# Mutations in a minibinder against 2-amino-4-hydroxy-6-hydroxymethyldihydropteridine pyrophosphokinase

Target sequence: MVTVYIGLGSNLGNRKNNINNALENLARLPDTILLKTSSLYNSSAIGPAQRDYINCVARITTSQPPQKLLDNLHEIERRMGRKKNRRWGPRLIDLDIIFYGRRIISGGNLAVPHREAARRRFVIEPMSEIAPGFVHPVIRKTMRTLRNNLRLTAKGQKVTIIPWKK

Starting binder sequence: DKAEEKVRRLYKKIERIIKKEFKKAGDHRVKLITLRGFEEKLKRIMSQGNLPPETYKELKKLYMLLLRYIKLIKREDN

Structure prediction before any mutation:
């Protein structure tokens, strides 16, 4: 069994409910156990016509190989659907593999660690919340260190913690 | 045989997690999601009909225990 970190994001429909439904689907995957989730985070969208994203990170353990896990994540995205009457429109939920243990994979449709993760506050803030001591296998810095650096260098990325229930 | 061993490993993991989660105060939402995931996995295994009777009895006991913990967690949310 390998520890994996999954990024979740939604900016359409009932965003909190979409995240919750995706977590339920993750917990039902074969050979997979949901261990922990971060708080929810609101990240600002560019422009006034777009809704903000709600993001979180889930820690799972799984025996599924990386490509099979990715295929299952894509299936969850498809089952949860897209907006009505759009064939290629935006999804209700985005699911990404951020880390698959300490593995480094590059090829095809799979890059692990996720190529943009270390530069995105909406990934690093929740990662630092649930795994502050986790060391990025390429950058060789902890999530806590990456978070502290991004708070100084990426101030334009507005990210705020929000409660699951209100 | 391999299927039996996989089922026994899952049984031990579920039992350990249930005991651990029952002791903790904490986020009932994550606990419930995780326990419902186990419920679905156990239901799927038990419905296959290819398990020895003793193994089926053990899984049924675990399944009933799991349902009890789910009910207790839901009650604490009220």
């Amino acid at each position: 069994m390998v520890t994996v970190y999954i990024g979740l994001g939604s900016n359409l429909g009932n965003r909190k409910n979409n995240i919750n439904n995706a977590l339920e689907n993750l917990a039902r995957l074969p050979d997979t156990i949901l261990l922990k989730t971060s708080s929810l985070y609101n990240s600002s969208a560019i422009g006034p016509a777009q809704r903000d994203y709600i993001n979180c990170v889930a820690r799972i353990t799984t025996s599924q190989p990386p490509q099979k896990l990715l295929d299952n994540l894509h299936e969850i995205e498809r089952r949860m659907g897209r907006k009505k009457n759009r064939r290629w429109g935006p999804r209700l939920i985005d699911l990404d593999i951020i880390f698959y243990g300490r593995r480094i994979i590059s090829g095809g449709n799979l890059a692990v660690p996720h190529r943009e993760a270390a530069r995105r506050r909406f990934v690093i803030e929740p990662m630092s919340e649930i795994a502050p001591g986790f060391v990025h296998p390429v950058i060789r810095k902890t999530m806590r260190t990456l978070r502290n650096n991004l708070r100084l260098t990426a101030k334009g990325q507005k990210v705020t913690i929000i409660p699951w229930k209100k | 045989d391999k299927a039996e061993e996989k089922v026994r490993r899952l049984y031990k993991k579920i039992e350990r997690i249930i005991k651990k989660e029952f002791k903790k105060a904490g986020d009932h939402r994550v606990k419930l999601i995780t326990l419902r995931g186990f419920e679905e996995k156990l239901k799927r295994i038990m419905s296959q009909g290819n398990l020895p009777p003793e193994t089926y009895k053990e899984l049924k006991k675990l399944y009933m225990l799991l349902l009890r913990y789910i009910k207790l967690i839901k009650r604490e949310d009220n």

The target is 2-amino-4-hydroxy-6-hydroxymethyldihydropteridine pyrophosphokinase, an enzyme of folate biosynthesis. The site comprises a helix face (N20, L23, E24, A27), the following loop (R28 to D31) and a strand (T32 to T37), with M1, S38 and W164 nearby. All structures and binding outcomes here come from computational prediction, and none has been measured experimentally.

The 78-residue binder starts out meeting this site mainly through helix 2. Binder I33 rests against target L23, E24 and L34, while binder K13 and F38 contact the target's own I33. Binder R29, T34 and K41 supply hydrogen bonds, and binder K6 forms a salt bridge with target D31.

## Trial 1: R36→K and D77→L

Together, R36→K in helix 2 and D77→L in helix 3 are predicted to leave binding essentially unchanged. Neither arginine nor lysine at binder position 36 holds a lasting target contact. Binder D77 only grazes target K165, and leucine loses that touch. The contact between binder E40 and target R28 also disappears, which suggests that neither contact is essential. The starting design is kept.

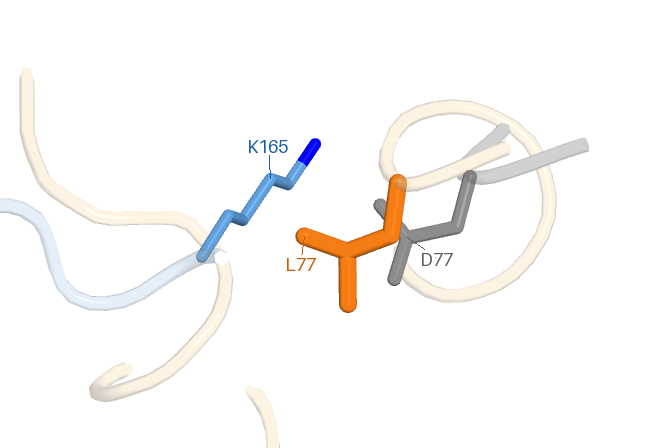
Binder D77→L near target K165, with the old side chain in gray, the new one in orange and the target in blue. Dashes in these pictures mark polar contacts in a single prediction; only those that persist from model to model count as bonds in the text.

## Trial 2: R29→F and T34→D

The helix 2 mutations R29→F and T34→D are predicted to impair binding severely. Beforehand, binder R29 hydrogen-bonds to target T37 and lies against target W164, while binder T34 hydrogen-bonds to the backbone of target L34. The variant cannot be placed reliably on the target, so its contacts are unknown. Phenylalanine lacks arginine's hydrogen-bond donors, and aspartate may bring an unfavorable charge against the strand, but this trial cannot separate the two effects. Both are discarded.

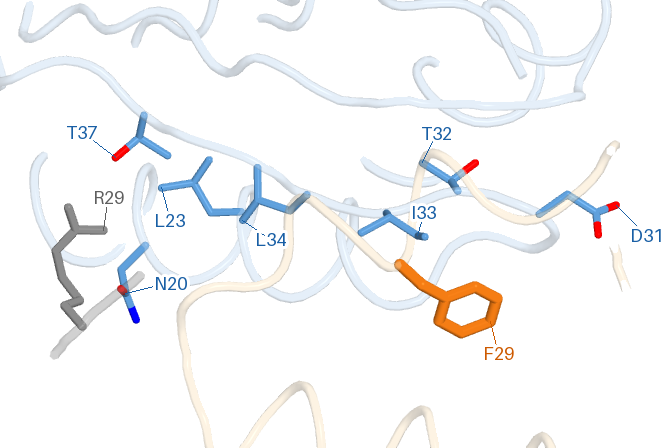
Binder R29→F, overlaid on the earlier pose, with target residues including N20, L23, L34 and T37.

## Trial 3: I17→G

In helix 1, I17→G is predicted to impair binding greatly. Binder I17 makes only a marginal contact with target I33, yet no dependable binding pose emerges without it. Glycine removes a hydrophobic side chain and favors helices poorly, so the loss may reflect a less stable binder fold. Isoleucine stays.

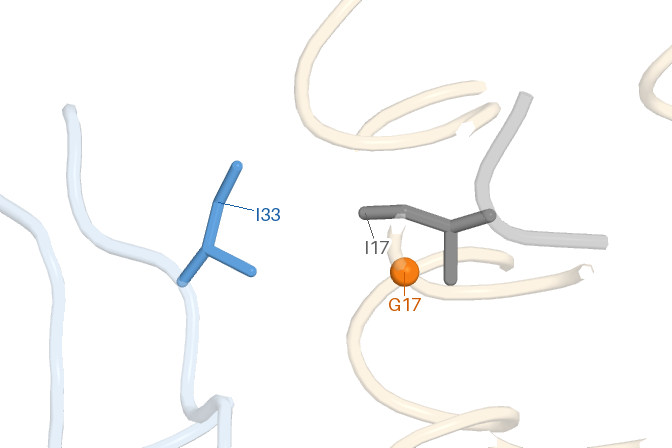
Binder I17→G beside target I33.

## Trial 4: K20→E

Predicted binding is about the same after K20→E in helix 1. Neither side chain keeps a contact with the target, which probably explains why the charge can be reversed without consequence. The starting design remains the best design so far.

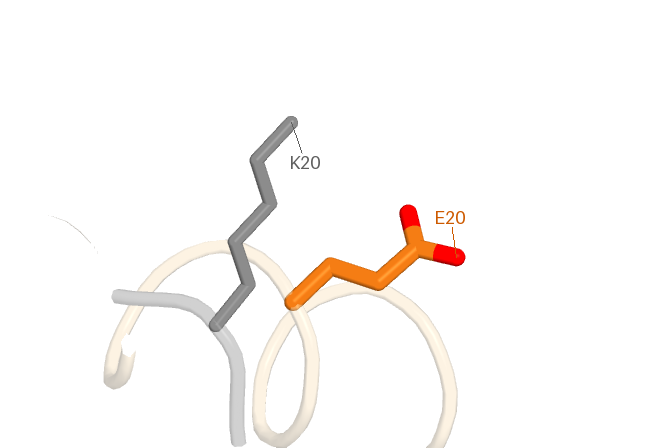
Binder K20→E, with no target residue close enough to be drawn.

## Trial 5: K13→N

The helix 1 mutation K13→N is predicted to improve binding. Both lysine and asparagine lie against target I33, so the contacts alone do not explain the gain. A shorter, uncharged side chain may be easier to accommodate beside that hydrophobic residue. The mutation is carried forward.

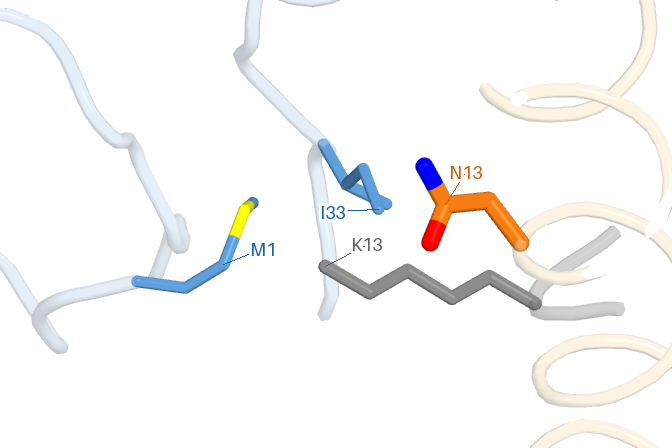
Binder K13→N with target M1 and I33.

## Trial 6: R44→E

With R44→E in helix 2, predicted binding stays level with the best design so far. Binder R44 donates a hydrogen bond to the backbone of target R28, whereas glutamate makes no persistent contact. This bond at the edge of the site therefore appears dispensable. The mutation is not adopted.

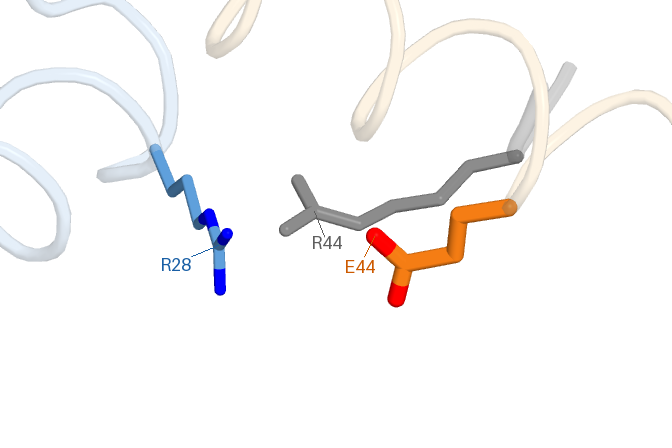
Binder R44→E near target R28.

## Trial 7: I33→V

The binder mutation I33→V in helix 2 is predicted to impair binding. Isoleucine spans the target's helix and strand, touching L23, E24 and L34. Valine, one carbon smaller, keeps the latter two but no longer reaches L23, and binder V30 also loses its contact with target L34. The extra carbon seems necessary to fill this largely hydrophobic space, and isoleucine is retained.

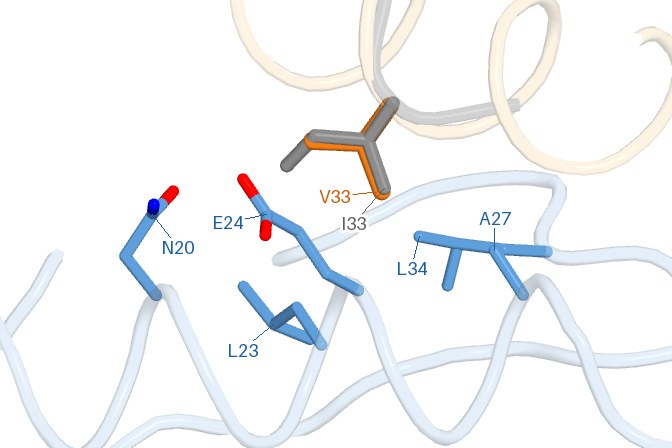
Binder I33→V among target N20, L23, E24, A27 and L34.

## Trial 8: D27→W and I33→S

Combining D27→W, in the loop before helix 2, with I33→S is predicted to impair binding sharply. Binder D27 originally brushes target T37 and W164, and binder I33 sits against target L23, E24 and L34. The variant has no trustworthy pose. A small polar serine probably cannot replace that packing, and tryptophan may disturb the loop, though their shares of the loss are unknown. Neither is kept.

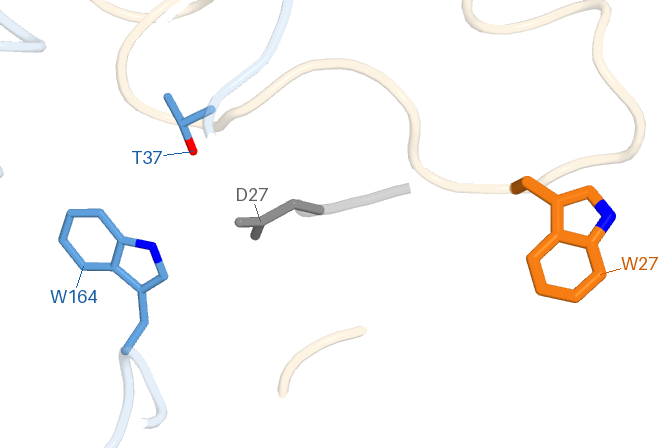
Binder D27→W, overlaid on the earlier pose, with target T37 and W164.

## Trial 9: V30→F and F38→L

Made together in helix 2, V30→F and F38→L are predicted to impair binding. Binder V30 lies along target L34, K36 and T37, and phenylalanine exchanges the L34 contact for one with L35. Leucine at binder position 38 still touches target I33, and binder R9 gains a contact with target M1. The added ring may shift the helix on the strand, or leucine may cover target I33 less fully than phenylalanine. Either could account for the result, and the pair is dropped.

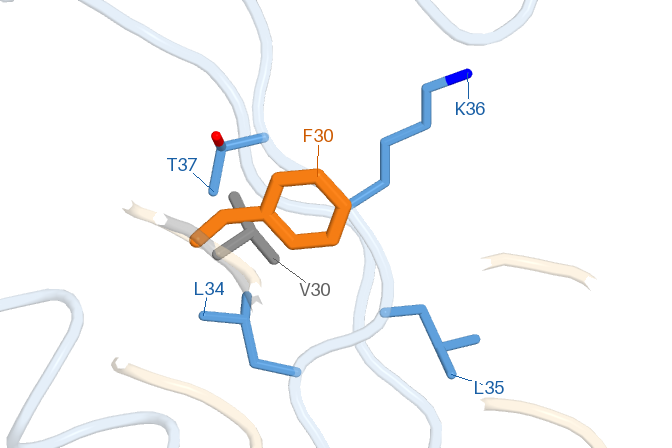
Binder V30→F against target L34, L35, K36 and T37.

## Trial 10: R29→V

On its own, R29→V is predicted to impair binding greatly. In the best design so far, binder R29 rests against target W164; with valine, the complex cannot be modelled with confidence. A short, branched side chain probably cannot reproduce the way arginine's long, cationic one meets an aromatic ring. Arginine is kept.

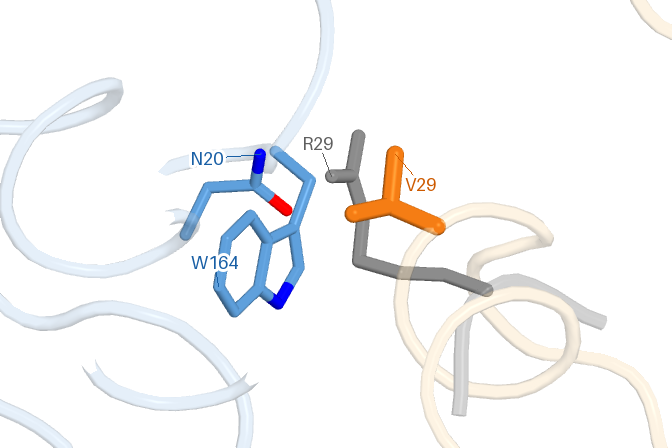
Binder R29→V with target N20 and W164.

## Trial 11: D27→L

The loop mutation D27→L is predicted to impair binding severely. Aspartate's faint contacts with target T37 and W164 do not explain so large an effect, and the variant yields no reliable pose. Aspartates just ahead of a helix often stabilize its first turn, a possible role here that neither leucine nor tryptophan could fill. Binder D27 stays.

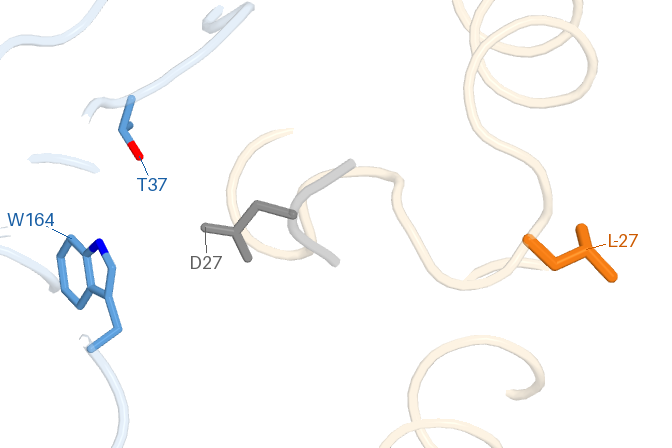
Binder D27→L, overlaid on the earlier pose, near target T37 and W164.

## Trial 12: R29→F

As a single mutation, R29→F is predicted to impair binding heavily. It removes the arginine that lies against target W164 and leaves the binder's placement uncertain. Since both valine and phenylalanine fail here, hydrophobic surface seems insufficient, and arginine's reach, charge or hydrogen bonding probably matters. The effect of T34→D in trial 2 remains unresolved. The mutation is rejected.

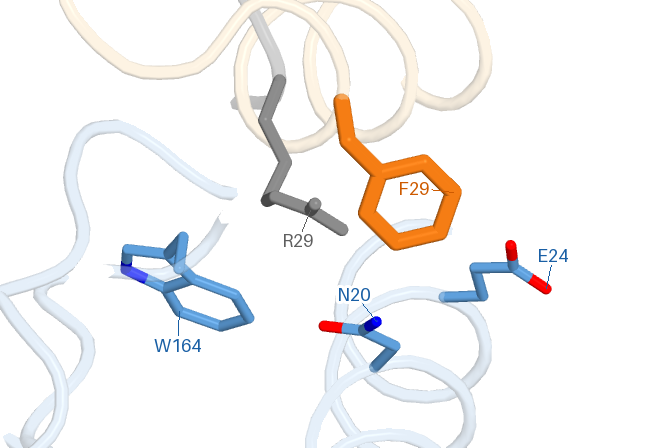
Binder R29→F with target N20, E24 and W164.

## Trial 13: Y11→S

In helix 1, Y11→S is predicted to improve binding. Neither residue is in steady contact with the target, so the interface offers no direct explanation. Removing the large ring may change how the binder's helices settle together. The best design so far now carries K13→N and Y11→S.

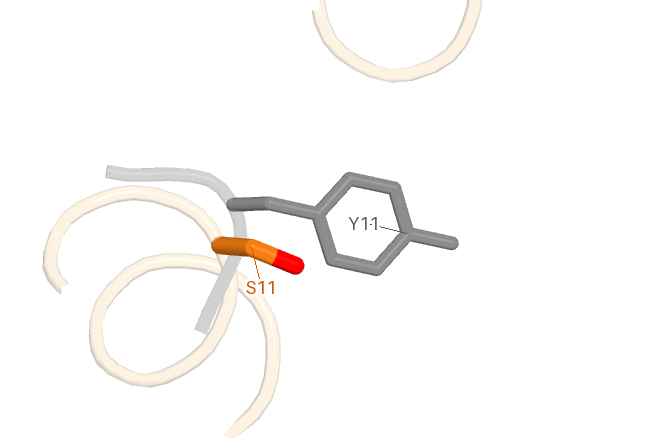
Binder Y11→S, with no target residue near enough to be shown.

## Trial 14: L35→F

The mutation L35→F makes little difference to predicted binding. Although binder position 35 belongs to helix 2, neither leucine nor phenylalanine engages the target there. One hydrophobic residue can apparently stand in for the other, and leucine is left in place.

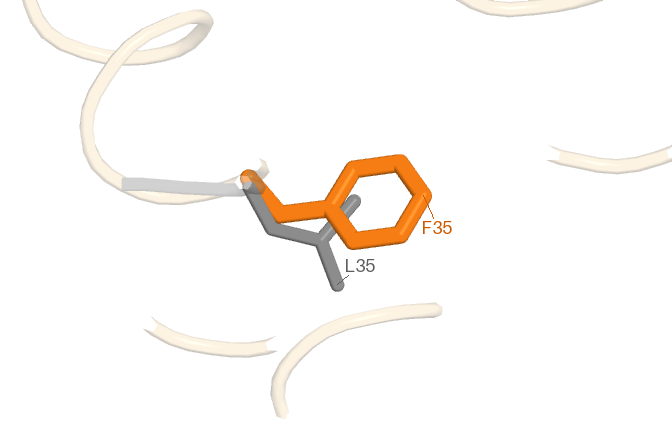
Binder L35→F, with no target residue within drawing distance.

## Trial 15: E40→G and K41→Q

The neighboring helix 2 mutations E40→G and K41→Q are predicted to improve binding greatly. Binder K41 hydrogen-bonds to the backbone of target A27 and T32 and lies against target R28. Glutamine preserves all of these and adds both a backbone hydrogen bond and packing with target L29. Its neutral amide can donate and accept hydrogen bonds, which may suit the exposed backbone of this loop.

Meanwhile, glycine keeps only a trace of the contact between binder E40 and target R28, and binder V30 no longer touches target K36. Losing the glutamate might let the helix approach the loop more easily, so the gain cannot be assigned to either mutation alone. Both are carried forward.

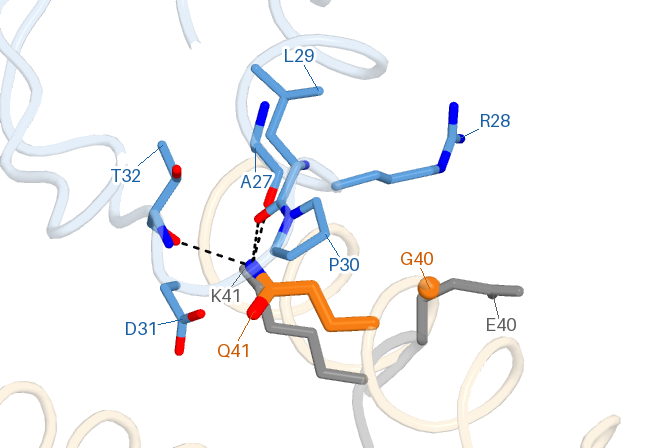
Binder K41→Q and E40→G beside target A27, R28, L29, P30, D31 and T32.

## Trial 16: N13→R and V30→I

Pairing N13→R in helix 1 with V30→I in helix 2 is predicted to impair binding strongly. Arginine keeps the contact with target I33 and reaches target M1, but the salt bridge between binder R9 and target D31 is lost. Isoleucine at binder position 30 retains valine's contact with target T37 and loses that with L34. A penalty for a long cation at position 13 would agree with trial 5, although poorer packing at position 30 could also be responsible. Neither mutation is adopted.

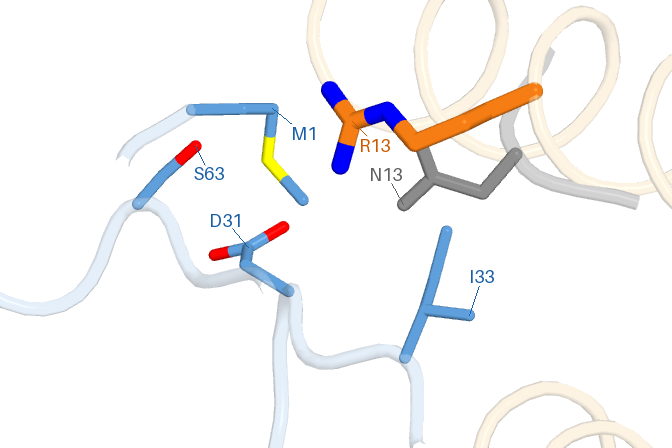
Binder N13→R with target M1, D31, I33 and S63.

## The design with Y11→S, K13→N, E40→G and K41→Q

The best design overall comes from trial 15 and is predicted to bind far better than the starting design, with a confidently modelled interface.

Final binder sequence: DKAEEKVRRLSKNIERIIKKEFKKAGDHRVKLITLRGFEGQLKRIMSQGNLPPETYKELKKLYMLLLRYIKLIKREDN

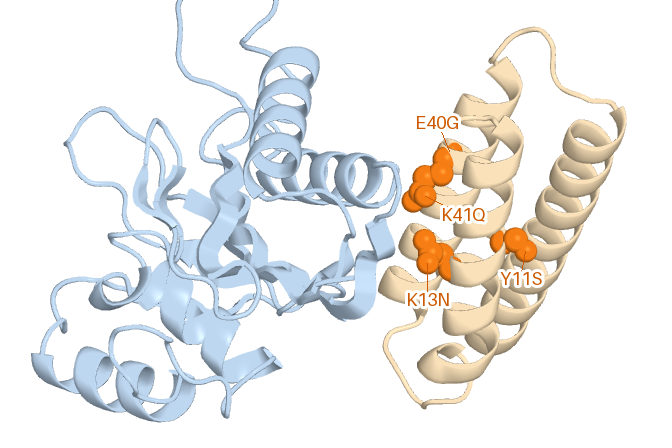
The final complex, with the target in pale blue, the binder in pale orange and the side chains that differ from the start as orange spheres.

## What this target wants from a binder

The predictions favor a helix laid along the target's helix and strand, with closely fitted hydrophobic residues at its center. Binder position 33 prefers isoleucine, which reaches target L23 where valine falls short. Binder V30 and F38 cover target L34, T37 and I33, and binder T34 hydrogen-bonds to the strand's backbone. These three change only in paired mutations, all unfavorable, so their individual requirements are less certain.

At one end of the interface, the predictions favor binder R29, which meets target W164 and T37, and binder D27 in the preceding loop. At the other, they favor glutamine at position 41, bonded to the backbone of target A27, L29 and T32, in combination with glycine at 40. In helix 1, they favor a short, neutral asparagine at 13 and isoleucine at 17, both beside target I33, along with serine at 11, away from the interface. Binder R9 adds a salt bridge to target D31 but is never itself varied.

The changes to avoid, according to the predictions, are hydrophobic replacements at binder positions 27 and 29, a smaller side chain at 33, glycine at 17, and possibly a long cation at 13 or extra bulk at 30. The substitutions tried at 20, 35, 36, 44 and 77 leave predicted binding about the same.